# Fitting a minibinder to a plant kinase

A lone tryptophan sits among the leucines and isoleucines of a largely helical surface on our target, a cyclin-dependent kinase from a flowering plant. Facing it is a 72-residue minibinder with three helices. All structures and binding effects here are computed, not measured in a lab.

Target: MSSPSPATTMPSNTKSWSIYGRREITSKYDIKERIGSGAYSDVYRAFRRSDGFPVALKEIHDYQSAFREIEALQTLQNCPNVVVLHEYFWREDEDAVLVLEYLRTDLASVIKEAKRGSGMSVGEIKRWIIQILLGVDACHRNSIVHRDLKPSNLLISDNGVLKLADFGQVSVDFF

Starting binder: MSEEKKELMKELKKEIRKVFNLDDESEEDFESNEELLSELFEIIDDYPVDVLRILLRIIKEIADEMFGEDDE

Co-folded model of the target and the binder:
């Protein structure tokens, strides 16, 4: 057994579980700042190197949650009110990194901003309620129950399209 | 239908209707709102109790921002 002989020095504060150390990902994506975190996941803003396309990279450290989320998003990939999964990188028995549609804001943030300012129009609220129901209906029609819906998991595109996200707690119900 | 599901469904429809009956100074037709509400209510009639509970919580949070002050 011999010591490794690296040709390039890594920064001392780089952790062994860091997404920045995964060459299969960093070769395809320019990883920027972390934009969110949870008990078993971290979310990073990134750009695909080939064309600059913006993505969110969700690093999930819980095998069961990652498996559930990948399966749910693959099943729901044609539903307009569900976040898009572009691809994923799987490290067996450790973690997964999901390449997700990048959405700039969420309903929790929109509500918080409205509280600081002039509020939300009735028309905006009606449209969001409709889109929430359409997204949940898409899950229901596919026998999927999200289990963790809340305003912070309702992402909103620049065009005002609301999308369900964070499918790590989903289950399959028989109706 | 369970008693819990009936109660949640009634409360959810009440909260949705409350939002849709608000006037935002547009010249919107009352009959148009009722037609939209009927379509939305058909969507939720089949939902399981767990989903209804979650939806009610979310819609109440949205409605609270419209009507009142936050209890911070």
């Amino acid at each position: 057994m011999s010591s490794p002989s690296p040709a390039t020095t890594m920064p001392s504060n780089t952790k062994s579980w860091s997404i920045y150390g995964r060459r299969e990902i960093t070769s395809k994506y320019d990883i920027k700042e972390r934009i969110g975190s949870g008990a078993y996941s971290d979310v990073y803003r990134a750009f695909r190197r080939s064309d600059g396309f913006p993505v969110a990279l969700k690093e999930i450290h819980d095998y069961q949650s990652a498996f559930r989320e990948i399966e749910a998003l693959q099943t729901l990939q044609n539903c307009p009110n569900v976040v898009v999964l572009h691809e994923y990188f799987w490290r067996e028995d450790e973690d997964a990194v999901l390449v997700l549609e990048y959405l700039r804001t969420d309903l929790a943030s929109v509500i918080k901003e409205a509280k600081r300012g002039s509020g939300m129009s009735v028309g905006e609220i009606k449209r969001w309620i409709i889109q929430i129901l359409l997204g949940v209906d898409a899950c229901h029609r596919n026998s999927i129950v999200h289990r963790d819906l809340k305003p912070s998991n309702l992402l909103i595109s620049d065009n005002g399209v609301l999308k369900l996200a964070d499918f790590g707690q989903v289950s399959v119900d028989f109706f | 239908m369970s008693e819990e599901k009936k109660e949640l469904m009634k409360e959810l429809k009440k909260e949705i209707r409350k939002v849709f009956n608000l006037d935002d100074e547009s010249e919107e037709d009352f009959e148009s709102n009722e037609e939209l509400l009927s379509e939305l209510f058909e969507i939720i009639d089949d939902y399981p109790v767990d989903v209804l509970r979650i939806l009610l919580r979310i819609i109440k949070e949205i409605a609270d921002e419209m009507f009142g002050e936050d209890d911070e």

Each trial applies one or two replacements to the working design, the best binder so far, and is compared with it.

## 1. L55Y

Does L55Y enhance predicted binding?

Prediction: No, it reduces it. The binder's L55, in helix 3, brushes the target's I132, L133 and V136. With tyrosine there, the complex has no reliable pose, perhaps because the ring is too bulky and polar for this greasy spot.

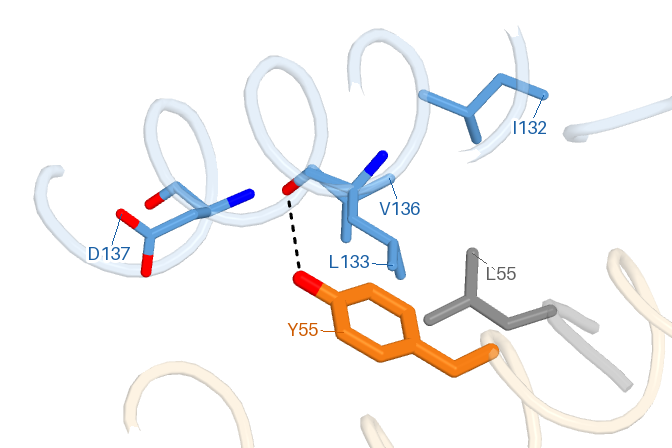
L55Y beside the target's I132, L133, V136 and D137, with the old side chain gray, the new one orange and target residues blue. Here and below, any dashes link polar atoms that lie close in one sampled model; the discussion ignores those that don't recur across predictions.

## 2. L55K

True or false: L55K would boost predicted affinity.

Prediction: False; affinity goes down. Again no dependable pose emerges. Lysine is slimmer than tyrosine, but it probably brings a charge into the same hydrophobic surroundings. L55 stays.

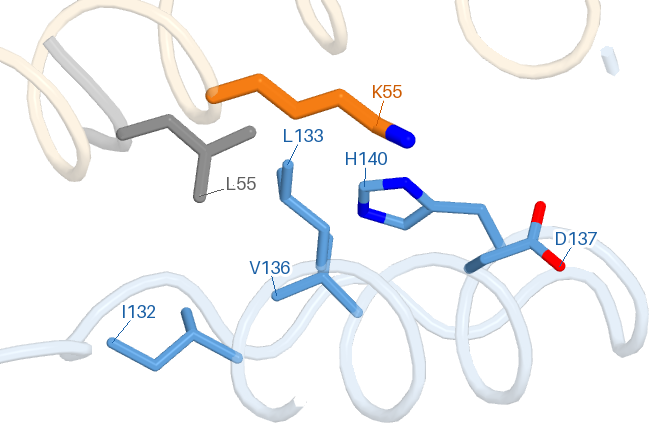
L55K with the target's I132, L133, V136, D137 and H140.

## 3. I43V

Does I43V compromise modelled binding?

Prediction: No, binding is essentially intact. In binder helix 2, either side chain rests against the target's D137, so isoleucine's extra carbon seems to matter little. With nothing gained, I43 stays.

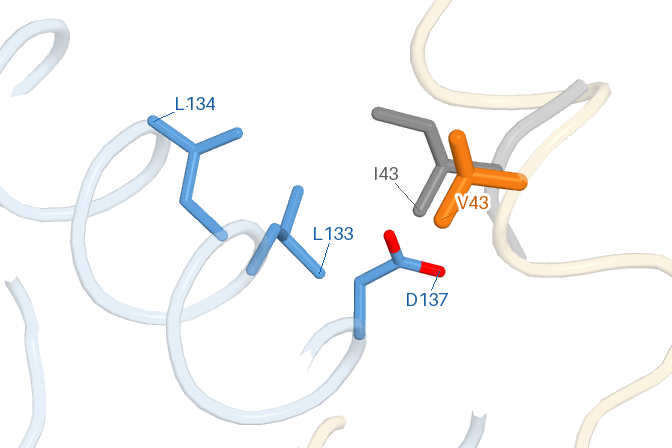
I43V near the target's L133, L134 and D137.

## 4. V19K and M66L

Do V19K and M66L together enhance predicted binding?

Prediction: No, they reduce it. V19 in binder helix 1 lies against the target's I125 and I129, while M66, in the loop after helix 3, covers V122 and I125. The variant has no trustworthy pose and is dropped. A lysine facing two isoleucines is a plausible cause, though either replacement could contribute.

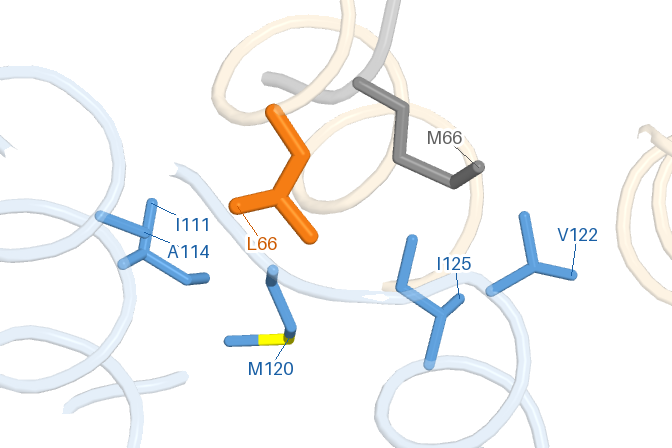
M66L with the target's I111, A114, M120, V122 and I125.

## 5. E28K

True or false: E28K would raise predicted affinity.

Prediction: False; affinity stays about level. Neither glutamate nor lysine at this helix 2 position keeps a steady contact with the target, which likely explains why reversing the charge does so little. E28 is retained.

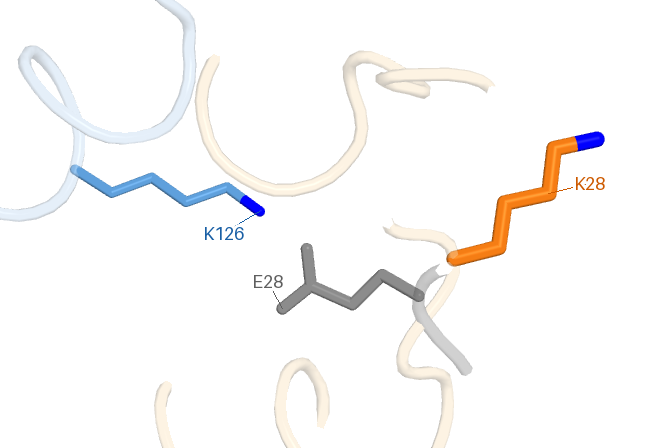
E28K and the target's K126.

## 6. L36M and I59A

Do L36M and I59A compromise modelled binding?

Prediction: Yes, binding is compromised. The binder's L36 in helix 2 only grazes the target's I130, whereas I59 in helix 3 sits against I129. No reliable pose remains, and the pair is dropped. Alanine may leave a cavity beside I129, but its effect cannot be separated from methionine's.

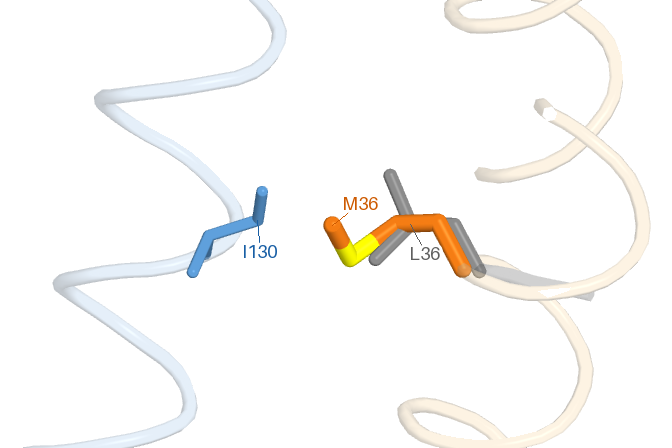
L36M beside the target's I130.

## 7. E35Q and I62L

Does the variant with E35Q and I62L enhance predicted binding?

Prediction: Yes, by a wide margin. In binder helix 3, I62 touches the target's L107 and I125. L62 keeps L107 and trades I125 for I111 and the tryptophan, W128. Elsewhere, the binder's P48 meets V145, and its E65 forms a backbone-to-backbone hydrogen bond with the target's M120.

Leucine branches farther from the backbone than isoleucine, which may suit this pocket. Position 35 in helix 2 has no steady target contact before or after, so I62L is the likelier cause, though it is not tested alone. Both replacements enter the working design.

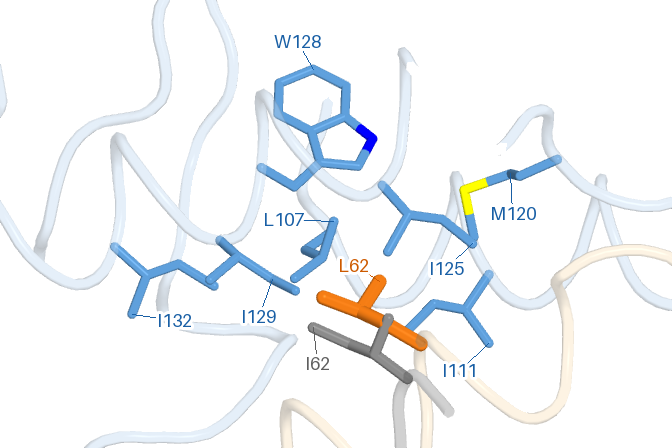
I62L among the target's L107, I111, M120, I125, W128, I129 and I132.

## 8. M66L

True or false: M66L by itself would boost predicted affinity.

Prediction: False; affinity falls. Leucine touches the target's V122 and I125 just as methionine does, and the binder's D23 gains a salt bridge to K126. However, E65 loses its backbone hydrogen bond with M120. Flexible methionine may let the binder's loop settle more closely, and M66 stays.

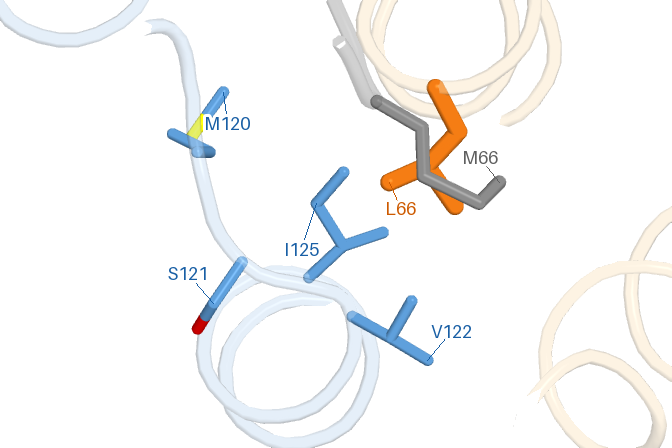
M66L with the target's M120, S121, V122 and I125.

## 9. F20G and L40P

Do F20G and L40P compromise modelled binding?

Prediction: Yes, severely. F20 in binder helix 1 spreads across the target's K126, I129 and I130, while glycine only skims V122 and K126. In helix 2, proline keeps L40's contact with L133. The binder gains contacts at L37 and L55 but loses others at L36, P48 and E61.

Losing the ring probably costs hydrophobic packing, and both glycine and proline tend to destabilize helices. Neither is kept.

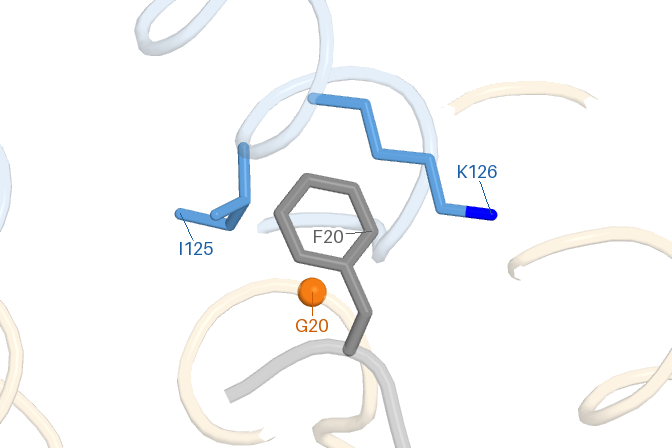
F20G near the target's I125 and K126, with the old binder laid onto the new pose.

## 10. L55I and F67L

Do L55I and F67L enhance predicted binding?

Prediction: No, it is roughly unaltered. The binder's I55 sits more firmly against the target's L133 and V136, suggesting that another aliphatic side chain fits here. In the binder's final loop, F67 touches the target's M120, S121 and V122. L67 shifts to S118 through S121 and adds a backbone hydrogen bond with M120.

Meanwhile, P48 loses V145. Gains and losses may cancel, and the working design is unchanged.

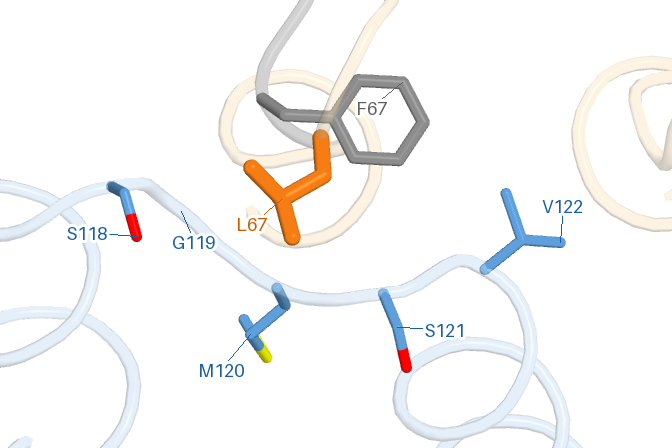
F67L along the target's S118, G119, M120, S121 and V122.

## 11. V19A and L22I

True or false: V19A with L22I would boost predicted affinity.

Prediction: False; affinity drops sharply. Both lie in binder helix 1. Alanine only brushes the target's I125 and I129, where valine sits snugly, and I22 loses leucine's steady contact with V122. New contacts at the binder's I43 and Y47 do not compensate. This hydrophobic patch seems to need side chains with enough reach, and the pair is dropped.

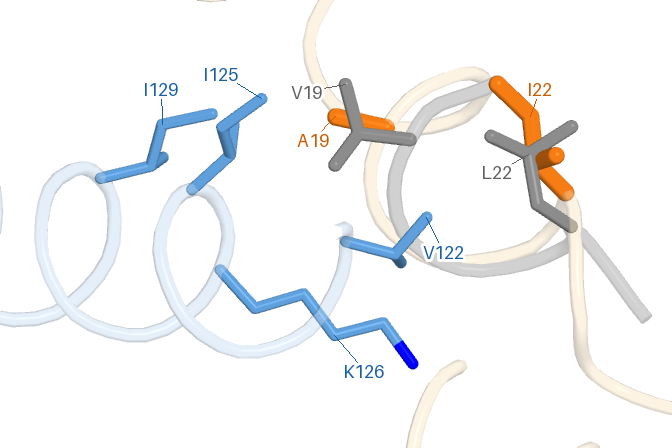
V19A and L22I with the target's V122, I125, K126 and I129.

## 12. F20V and L22F

Do F20V and L22F compromise modelled binding?

Prediction: Yes, badly. The binder's F22 still touches the target's V122, but V20 gives up the ring's packing against K126, I129 and I130, leaving a backbone hydrogen bond to K126. Farther away, the binder's E65 loses both A114 and its backbone bond to M120.

A ring at 22 apparently cannot stand in for one at 20, although this pairing cannot apportion the loss. F20 and L22 stay.

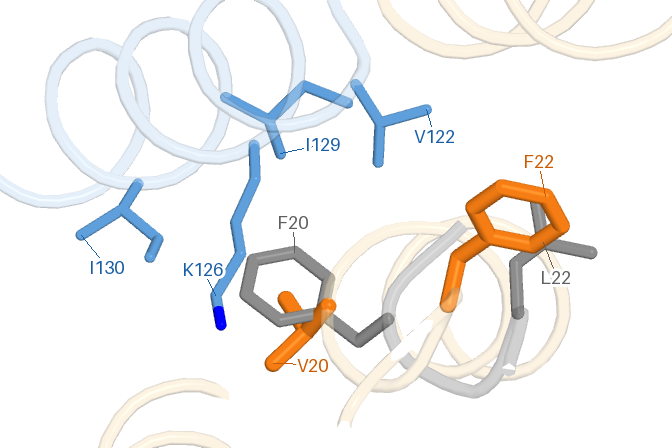
F20V and L22F with the target's V122, K126, I129 and I130.

## 13. E42S and F67M

Does the variant with E42S and F67M enhance predicted binding?

Prediction: Yes, it does. Position 42 in binder helix 2 has no steady target contact either way. M67 lies along the target's G119, M120 and S121, leaving V122 and forming a backbone hydrogen bond with M120. The binder's D23 gains a salt bridge to K126, L40 reaches I130, and P48 moves from V145 to H140.

Methionine may follow the target's loop better than a rigid ring. Yet L67 makes the same hydrogen bond in trial 10 with no net gain, and E42S could contribute. Both replacements join the working design.

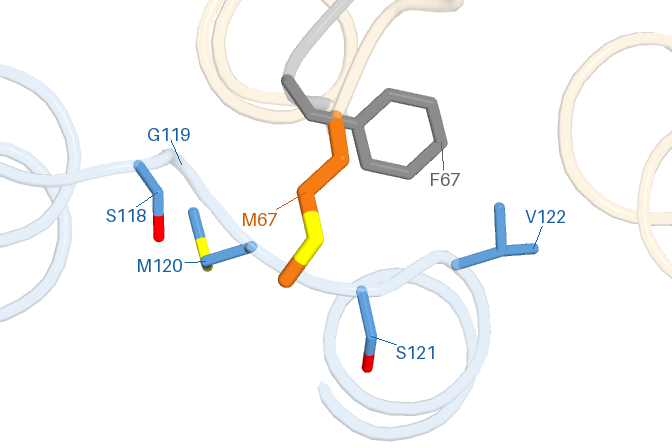
F67M along the target's S118, G119, M120, S121 and V122.

## 14. I16L and E61H

True or false: I16L with E61H would raise predicted affinity.

Prediction: False; affinity falls steeply. In binder helix 1, I16 grazes the target's I129 and L133, and L16 only I129. In helix 3, histidine keeps E61's contact with I111. The binder's L40 loses I130, P48 loses H140, and Y47 trades a hydrogen bond to L133's backbone for new contacts with D137.

These shifts do not fully explain so large a loss. Removing a negative charge near the target's K115 may play a part. The pair is dropped.

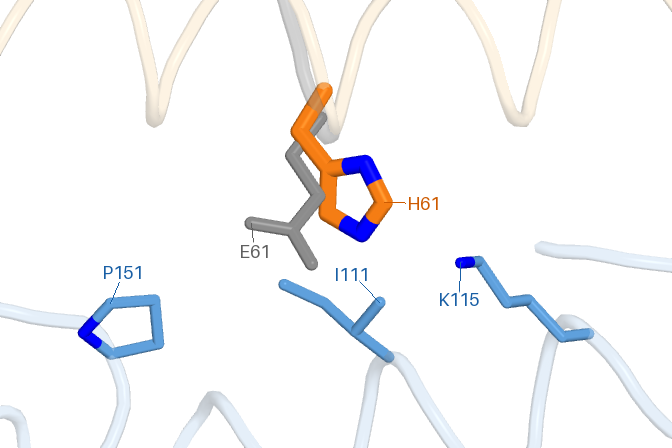
E61H with the target's I111, K115 and P151.

## 15. Y47A

Does Y47A compromise modelled binding?

Prediction: It doesn't; it strengthens it. Y47, in the loop between binder helices 2 and 3, lies against the target's V136 and H140 and hydrogen bonds to the backbone of L133 and D137. Alanine merely brushes H140, and P48 loses that histidine.

However, the binder's I16 now settles against I129, and I43 against L133. Removing the bulky ring may let the helices seat better. Y47A is kept.

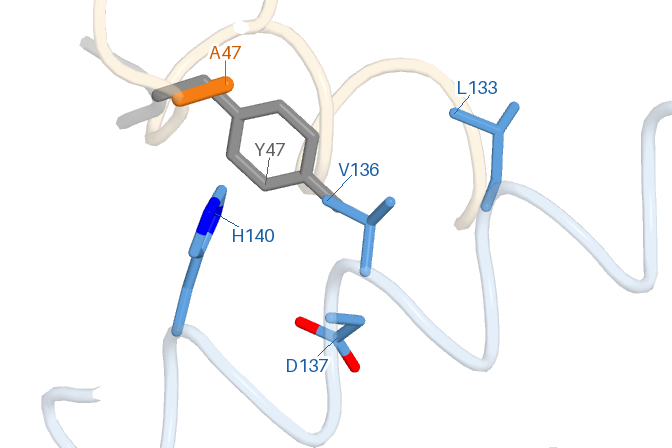
Y47A beside the target's L133, V136, D137 and H140.

## What this target wants

The best design carries E35Q, E42S, Y47A, I62L and F67M. Its modelled interface is confident, and it is predicted to bind far better than the starting binder.

Final binder: MSEEKKELMKELKKEIRKVFNLDDESEEDFESNEQLLSELFSIIDDAPVDVLRILLRIIKELADEMMGEDDE

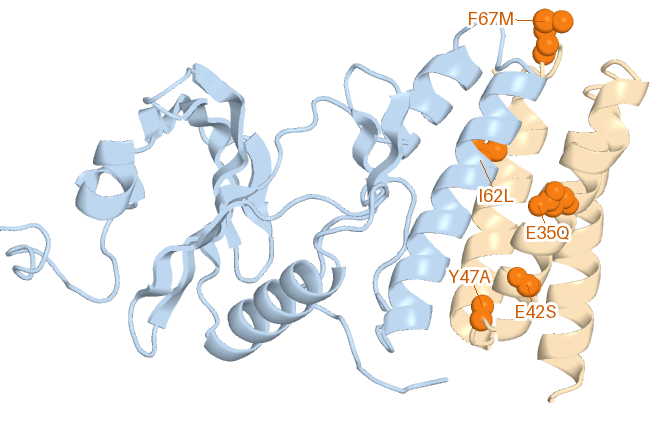
The final complex, with the target pale blue, the binder pale orange and side chains that differ from the start as orange spheres.

The predictions favor broad hydrophobic coverage of the target's helical surface from V122 to L133. On the binder, that means valine at 19, an aromatic ring at 20, leucine at 22, and aliphatic side chains at 16, 40, 55 and 59. Leucine at 62 reaches L107, I111 and W128. Much of this evidence comes from paired replacements, so individual preferences remain inferences.

At the edges, the predictions favor a small residue at binder position 47 and flexible methionines at 66 and 67, where the backbones of E65 and M67 bond to the target's M120. The binder's acidic D23, D50 and E61 pair with the target's K126, R147 and K115, respectively.

They disfavor tyrosine or lysine at binder position 55 and leucine at 66, along with variants that shrink 19, 20 or 59, put lysine at 19 or proline at 40, or combine I16L with E61H.